# Tuning a nanobody against a WYL domain-containing protein

The site on this target, a WYL domain-containing protein from Betaproteobacteria, poses a mixed chemical problem. It combines strand backbone that can accept and donate hydrogen bonds, nonpolar side chains that can be buried, and a neighboring helix bearing both kinds of charge. The binder that must fit it is a nanobody.

All structures and effects here are computational: a model's prediction, not an assay, decides each outcome.

Target sequence: MEMEEKICKAIHEKKLLGFYYQGHYRIVEPHIYGISVDDRQLLGYQVAGKSANDKILSWRRFKLSEIHYLKVRSRKFAGARQSGEPKAWERYIAIVE

Starting nanobody: QVQLVESGGGSVQAGGSLRLSCAASGSTSSIYNMGWFRQAPGKEREGVAALFTRSGRTYYANSVKGRFTVSLDNAKNTVYLQMNSLKPEDTALYYCAAKVTPGYYIDSPSSWDYWGQGTQVTVSA

Predicted complex (target, then binder):
């Protein structure tokens, strides 16, 4: 299964994702997958792991080409958050409910 | 088993407003998404504005965000598109659509199951 399909299915099923991004392992709620600035990106809410600035529990955008070793975890999350990122997307491929 | 009937299209000068309506009938409880696509001559059909019927969550193409508002009247099974600050580039045939298959690829016309006949919107300079 291609990474894009795993992301979209995880969004639909409200399952957490685990993956490496820019050298750090991340556990993320996947909220929106689509096209922004002519690039395929995932909007996620990071709930665990590390980041370059050590900030956890934050909205992050991940370029698909920089996501590595992505696994769909069995743990689910509640769904859309009310404090979601306000930025519009050129195209919405999947949106969490 | 869903029928969609659009109305409200027409001609308007740039800067003007129009409101499109789409009445749904039939097995409307099976609908997960309702919304609007448009197609200009020589271009592919593109998503404009839509919503998830159960949560009410809306989403918009970047080109219309802030100008267009999609809404649903559950009592009338009717989705609306309020179009403000219209531009000549908004000229297109506008289609109401419904998706009864849950899932993703919500920007792709091929993933939507039912379509209205289309209503023309023409915006002159």
């Amino acid at each position: 299964m291609e990474m894009e399909e795993k992301i979209c299915k995880a969004i639909h099923e409200k399952k957490l994702l685990g993956f490496y991004y820019q050298g750090h392992y991340r556990i993320v709620e996947p909220h929106i997958y689509g096209i922004s600035v002519d690039d395929r990106q995932l909007l996620g809410y990071q709930v665990a792991g590390k980041s370059a600035n050590d900030k956890i529990l934050s909205w992050r955008r991940f370029k698909l080409s920089e996501i590595h070793y992505l696994k769909v975890r069995s743990r689910k999350f509640a769904g859309a958050r009310q404090s979601g990122e306000p930025k519009a997307w050129e195209r919405y491929i999947a949106i969490v409910e | 088993q869903v029928q969609l009937v659009e109305s409200g299209g027409g001609s308007v000068q740039a800067g003007g407003s129009l409101r499109l309506s789409c009445a749904a009938s039939g097995s409307t409880s099976s609908i997960y998404n309702m919304g609007w696509f448009r197609q200009a001559p020589g271009k592919e059909r593109e998503g404009v504005a839509a919503l998830f019927t159960r949560s009410g969550r809306t989403y918009y193409a970047n080109s219309v965000k802030g100008r267009f508002t999609v809404s649903l009247d559950n009592a009338k099974n009717t989705v609306y598109l309020q179009m403000n600050s219209l531009k000549p580039e908004d000229t297109a045939l506008y289609y109401c659509a419904a998706k009864v298959t849950p899932g993703y690829y919500i920007d792709s016309p091929s993933s939507w199951d039912y379509w209205g006949q289309g209503t023309q919107v023409t915006v002159s300079a």

Numbering runs sequentially along each chain, without an antibody scheme. Mutations are always in the binder, and the starting design is the first lead.

## Variant 1: F52K and Y104N

In this model, F to K at position 52 with Y to N at position 104 leaves the binder far worse at binding. In the lead, F52 of CDR2 rests on target I95 and E97, while Y104 of CDR3 covers target C8, K9, H12 and A94. The variant has no reliable placement, plausibly because polar replacements cannot supply the nonpolar surface of two rings.

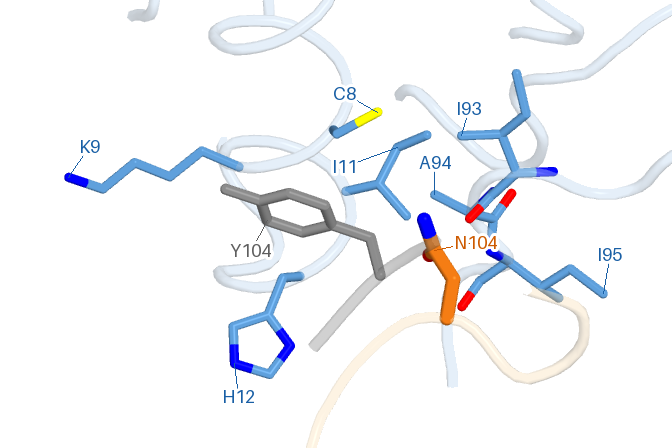
Y104N, overlaid on the lead's pose near target C8, K9, H12 and A94, with the old side chain gray, the new one orange and target residues blue. These views use one predicted model apiece and draw its polar contacts as dashes; only those that persist from model to model count as bonds in the text.

## Variant 2: G103S and D107E

The variant with G to S at position 103 and D to E at position 107 is predicted to bind more loosely than the current lead. In CDR3, G103 only grazes target H12, but D107 forms a salt bridge with target R91 and a backbone hydrogen bond with target Y92. Glutamate keeps the charge yet reaches farther, which may misalign it. With the variant's pose uncertain, serine could also be responsible.

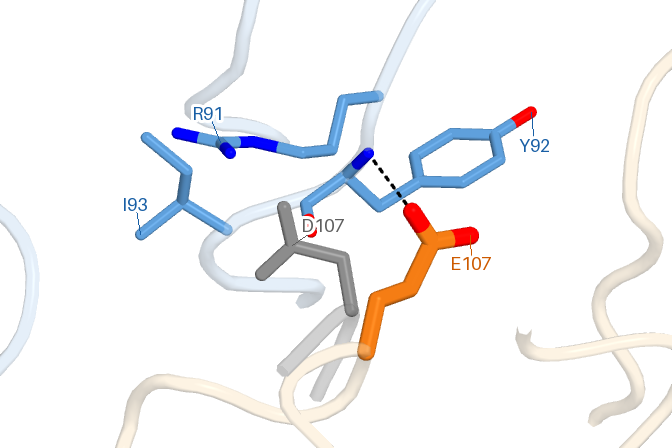
D107E beside target R91, Y92 and I93.

## Variant 3: R57L and Y59Q

The variant with R to L at position 57 and Y to Q at position 59 is predicted to perform far worse than the lead. In CDR2, R57 lies against target I95 and hydrogen-bonds to the target's V96 backbone, while Y59 covers target Y92 and I95. Leucine's side chain cannot donate that bond, and glutamine has no ring. No convincing complex emerges.

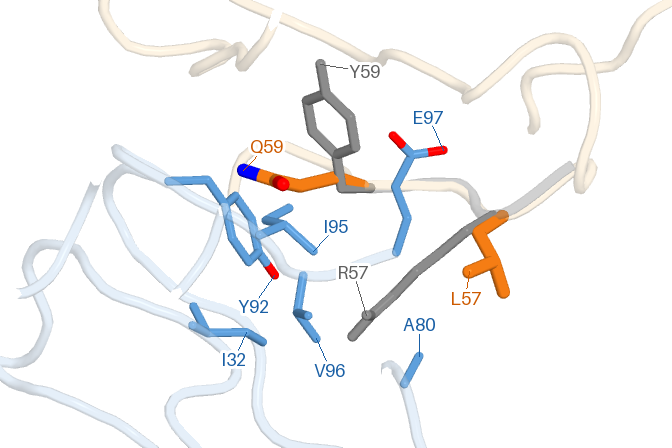
R57L and Y59Q, overlaid on the lead's pose near target Y92, I95 and V96.

## Variant 4: F52P and Y105L

With F to P at position 52 and Y to L at position 105, predicted affinity falls steeply. Binder Y105 touches target I93 and pairs with it backbone to backbone. Leucine could in principle keep that bond but offers a different shape, while proline removes the aromatic ring at 52 and may distort CDR2. The model cannot settle on a pose.

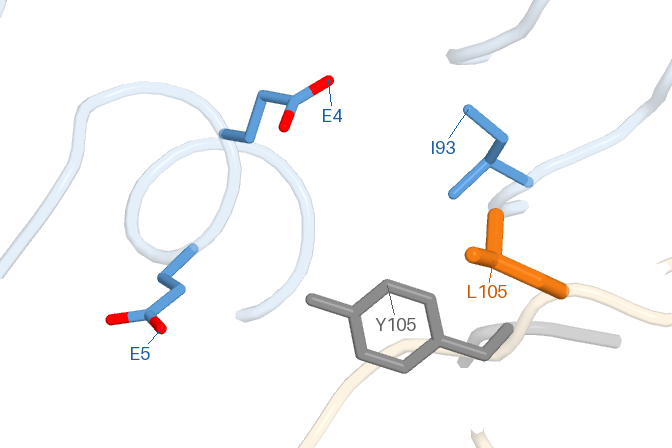
Y105L near target E4, E5 and I93.

## Variant 5: F52M and R57K

F to M at position 52 and R to K at position 57 may render the binder far less potent, according to the model. Both look conservative, yet no dependable pose results. Methionine lacks a flat ring to lay on target I95, and lysine lacks arginine's broad hydrogen-bonding tip, so hydrophobicity and charge alone may not suffice.

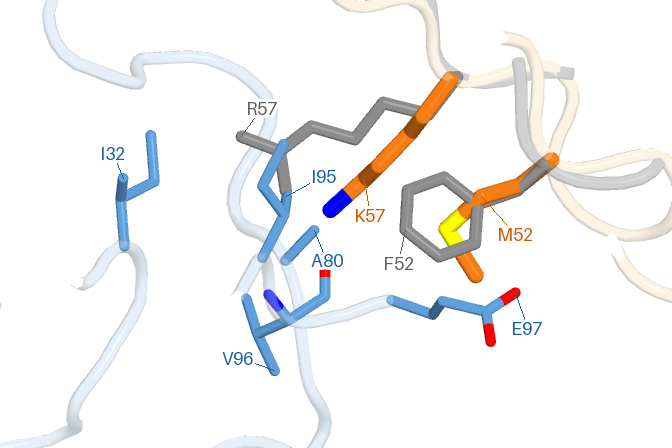
F52M and R57K, overlaid on the lead's pose near target I95, V96 and E97.

## Variant 6: R57K and I106V

R to K at position 57 with I to V at position 106 gives a far worse predicted binder. In CDR3, I106 contacts target Y92 and I95 and shares a backbone hydrogen bond with target I93. Valine is one carbon smaller and might leave a gap, but the pose is unresolved and lysine at 57 could explain the loss by itself.

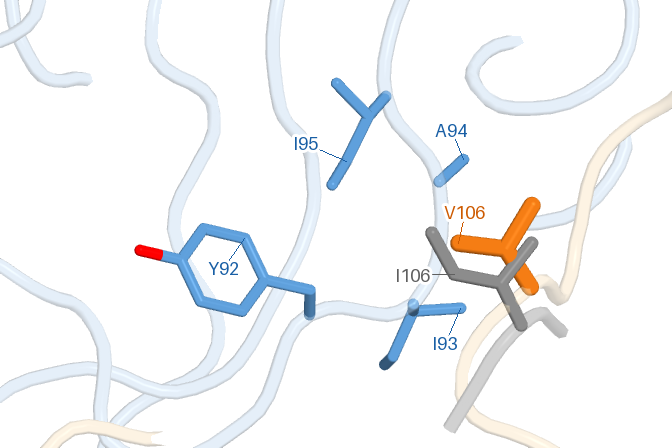
I106V beside target Y92, I93 and I95.

## Variant 7: R57L and P102F

R to L at position 57 with P to F at position 102 appears, in the model, to weaken binding greatly. P102 in CDR3 merely brushes target H12, though its rigidity may shape the loop. Phenylalanine adds bulk there, while leucine again gives up the side-chain bond to target V96. No trustworthy pose distinguishes these explanations.

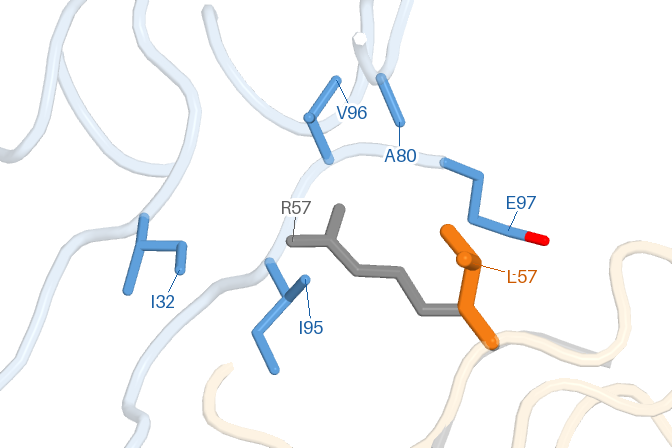
R57L, overlaid on the lead's pose near target I95, V96 and E97.

## Variant 8: F52L and D107E

F to L at position 52 with D to E at position 107 gives a predicted complex much looser than the lead's. Leucine offers target I95 less surface, and glutamate shifts the charge facing target R91. The pose is again uncertain. This drop exceeds that of variant 2, which also carries E107, hinting that the ring at 52 matters.

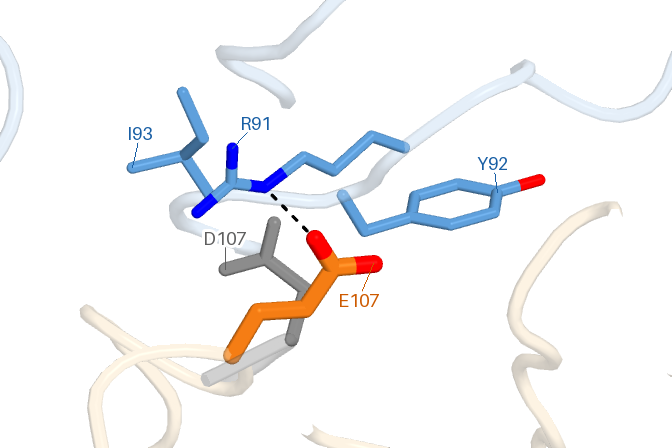
D107E next to target R91, Y92 and I93.

## Variant 9: G103W and Y105D

The variant with G to W at position 103 and Y to D at position 105 performs far worse in the prediction. Tryptophan may crowd the loop near target H12. Aspartate replaces the ring on target I93 with a negative charge, which nearby target E4 and E5 might repel. Both ideas are tentative without a credible pose.

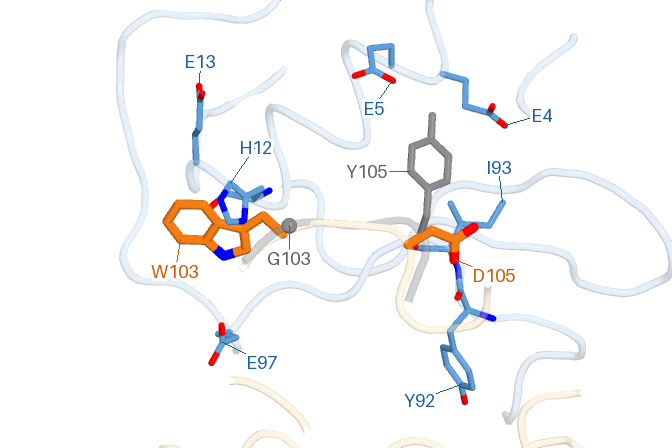
G103W and Y105D, overlaid on the lead's pose near target E4, E5, H12 and I93.

## Variant 10: S108R and S111A

With S to R at position 108 and S to A at position 111, predicted affinity rises. Neither CDR3 position touches the target consistently before or after, so contacts do not explain the gain. An effect on loop shape or overall charge is possible. Both mutations are carried forward in the new lead.

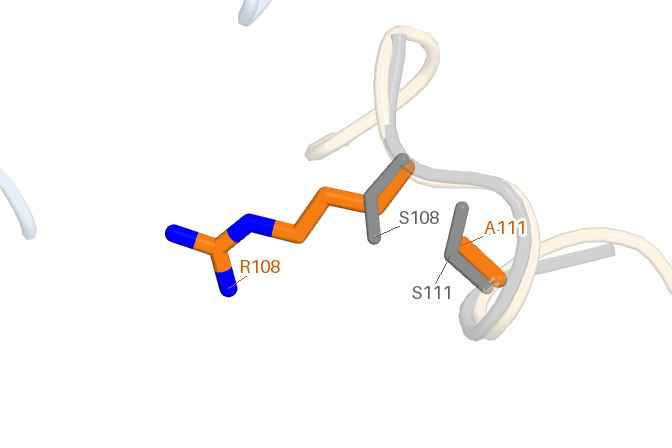
S108R and S111A, with no target residue close enough to be drawn.

## Variant 11: P102Y and D107Q

P to Y at position 102 and D to Q at position 107 are expected to render the binder far less potent than the current lead. Neutral glutamine cannot keep the salt bridge to target R91, and tyrosine puts a bulky ring where proline just skims target H12. The model finds no firm placement, and either mutation could contribute.

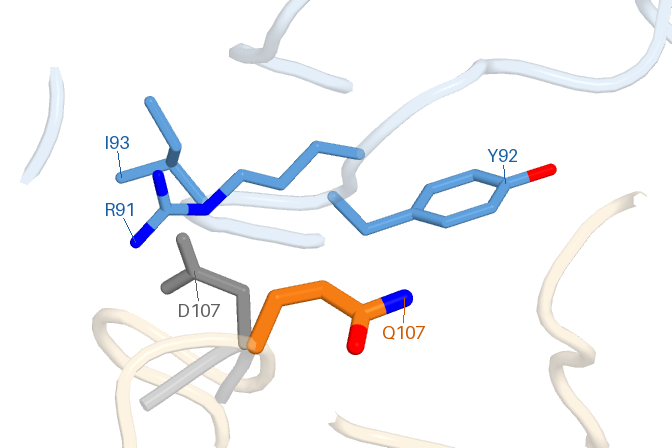
D107Q beside target R91, Y92 and I93.

## Variant 12: P102T and G103N

P to T at position 102 with G to N at position 103 gives a far better predicted binder. Both old residues only graze target H12. Now T102 makes no lasting contact, while N103 rests on H12 and hydrogen-bonds to both it and target E97. An amide can donate and accept hydrogen bonds, which suits this polar pair.

Elsewhere, binder Y32 of CDR1 meets target H12, framework N62 bonds to the target's W89 backbone, and binder Y105 reaches target E4. Losing proline may help the loop settle, so asparagine cannot take sole credit. This variant becomes the lead.

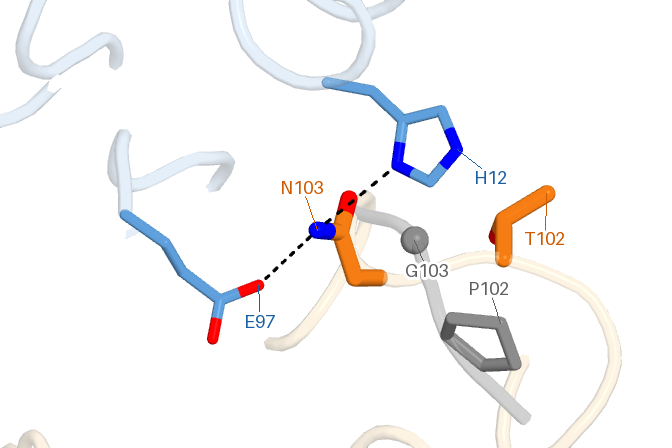
P102T and G103N near target H12 and E97.

## Variant 13: I106H and R108Y

In this model, I to H at position 106 with R to Y at position 108 leaves binding far weaker. H106 touches target A94 and I95 but loses isoleucine's contacts with target Y92 and I93, including the backbone bond. A polar ring seems ill suited to this nonpolar spot.

In the current lead, R108 forms a salt bridge with target E4, despite the like charge of target R40 nearby. Y108 gives that up and leans on target R91. Binder Y32, S55 and R57 also lose contacts, and new ones from binder K65 and D107 apparently do not compensate.

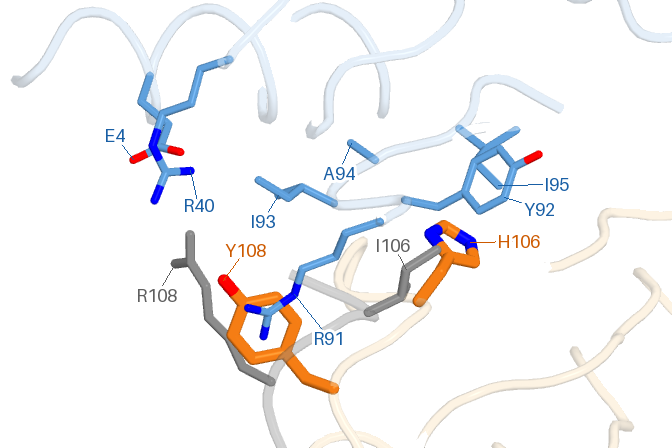
I106H and R108Y among target E4, R40, R91, Y92, I93 and I95.

## Variant 14: R57N and Y105A

With R to N at position 57 and Y to A at position 105, the variant is predicted to bind much more loosely than the lead. Binder Y105 now spans target E4, C8 and I93, which alanine's methyl cannot cover. Asparagine may be too short to reach target V96. The variant's placement is unreliable.

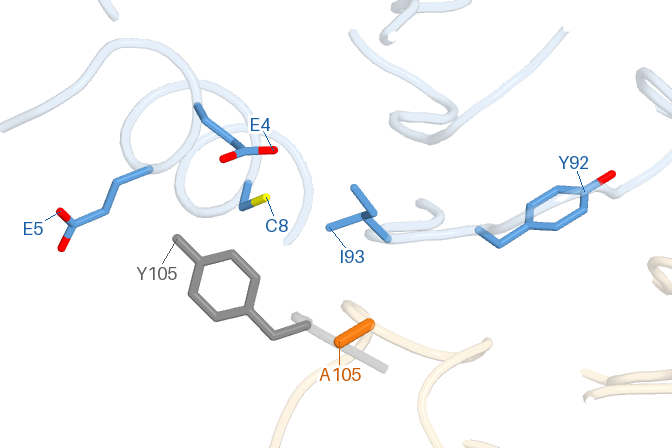
Y105A near target E4, C8 and I93.

## Variant 15: Y104M and Y105S

The variant with Y to M at position 104 and Y to S at position 105 is computed to perform far worse. The adjacent tyrosines together cover the target's helix and its strand residues I93 and A94. Flexible methionine and small serine presumably cannot rebuild that broad surface, and no clear pose remains.

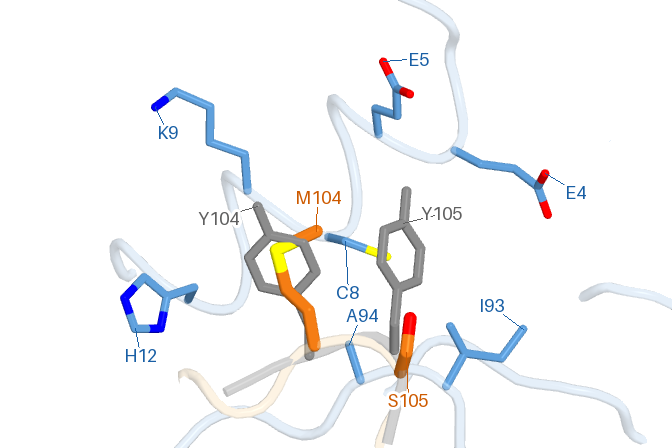
Y104M and Y105S near target E4, C8, K9, H12, I93 and A94.

## Variant 16: S55R and R57S

With S to R at position 55 and R to S at position 57, predicted affinity drops sharply. R55 in CDR2 takes over the bond to the target's V96 backbone and still touches target E97, but loses serine's hydrogen bond to it. S57 has no persistent contact, giving up target I95, and binder N62 loses its bond to target W89. Moving the arginine appears to preserve only part of its job.

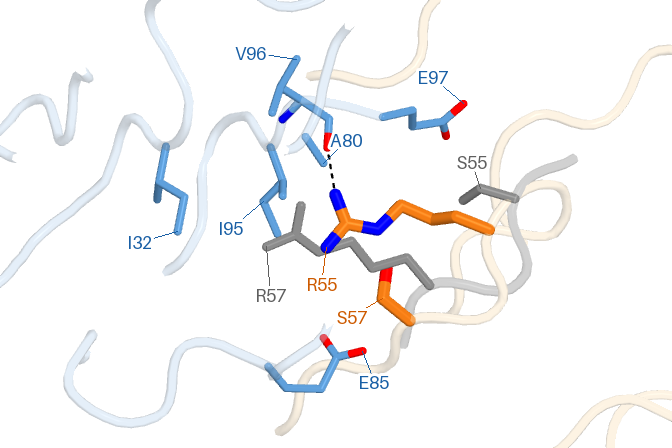
S55R and R57S near target I95, V96 and E97.

## What the predictions favor

The best design is variant 12, carrying T102, N103, R108 and A111. It is predicted to bind far better than the start, with a confidently modelled interface.

Final nanobody: QVQLVESGGGSVQAGGSLRLSCAASGSTSSIYNMGWFRQAPGKEREGVAALFTRSGRTYYANSVKGRFTVSLDNAKNTVYLQMNSLKPEDTALYYCAAKVTTNYYIDRPSAWDYWGQGTQVTVSA

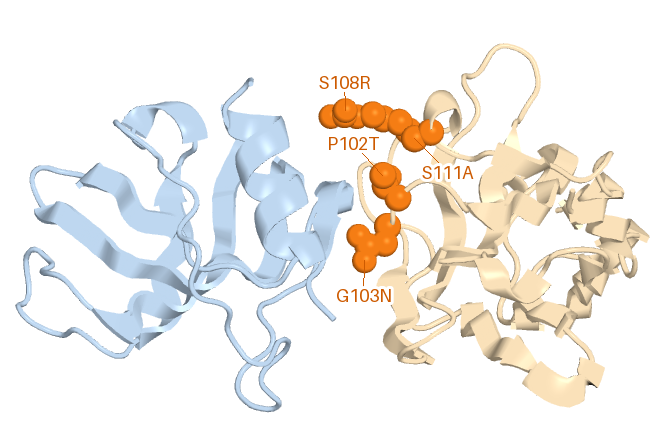
The final complex, with the target pale blue, the binder pale orange and side chains that differ from the start as orange spheres.

Because mutations come in pairs, each single-position preference is an inference. The predictions favor nonpolar cover over target Y92 and I95, supplied by binder F52, Y59 and I106, and tyrosines at binder 104 and 105 against the helix. Binder 105 and 106 also pair with the target's I93 backbone.

Around this core, they favor precisely placed polar groups: binder R57 for the target's V96 backbone, D107 for target R91, S55 for target E97, and N103, alongside T102, for target H12 and E97. Binder R108 adds a salt bridge to target E4.

They disfavor stripping the aromatic rings, replacing R57, altering I106, lengthening or neutralizing D107, and placing large rings at 102 or 103, even where a swap looks conservative. Both predicted gains come from CDR3 positions that initially make little or no contact, with the core left intact.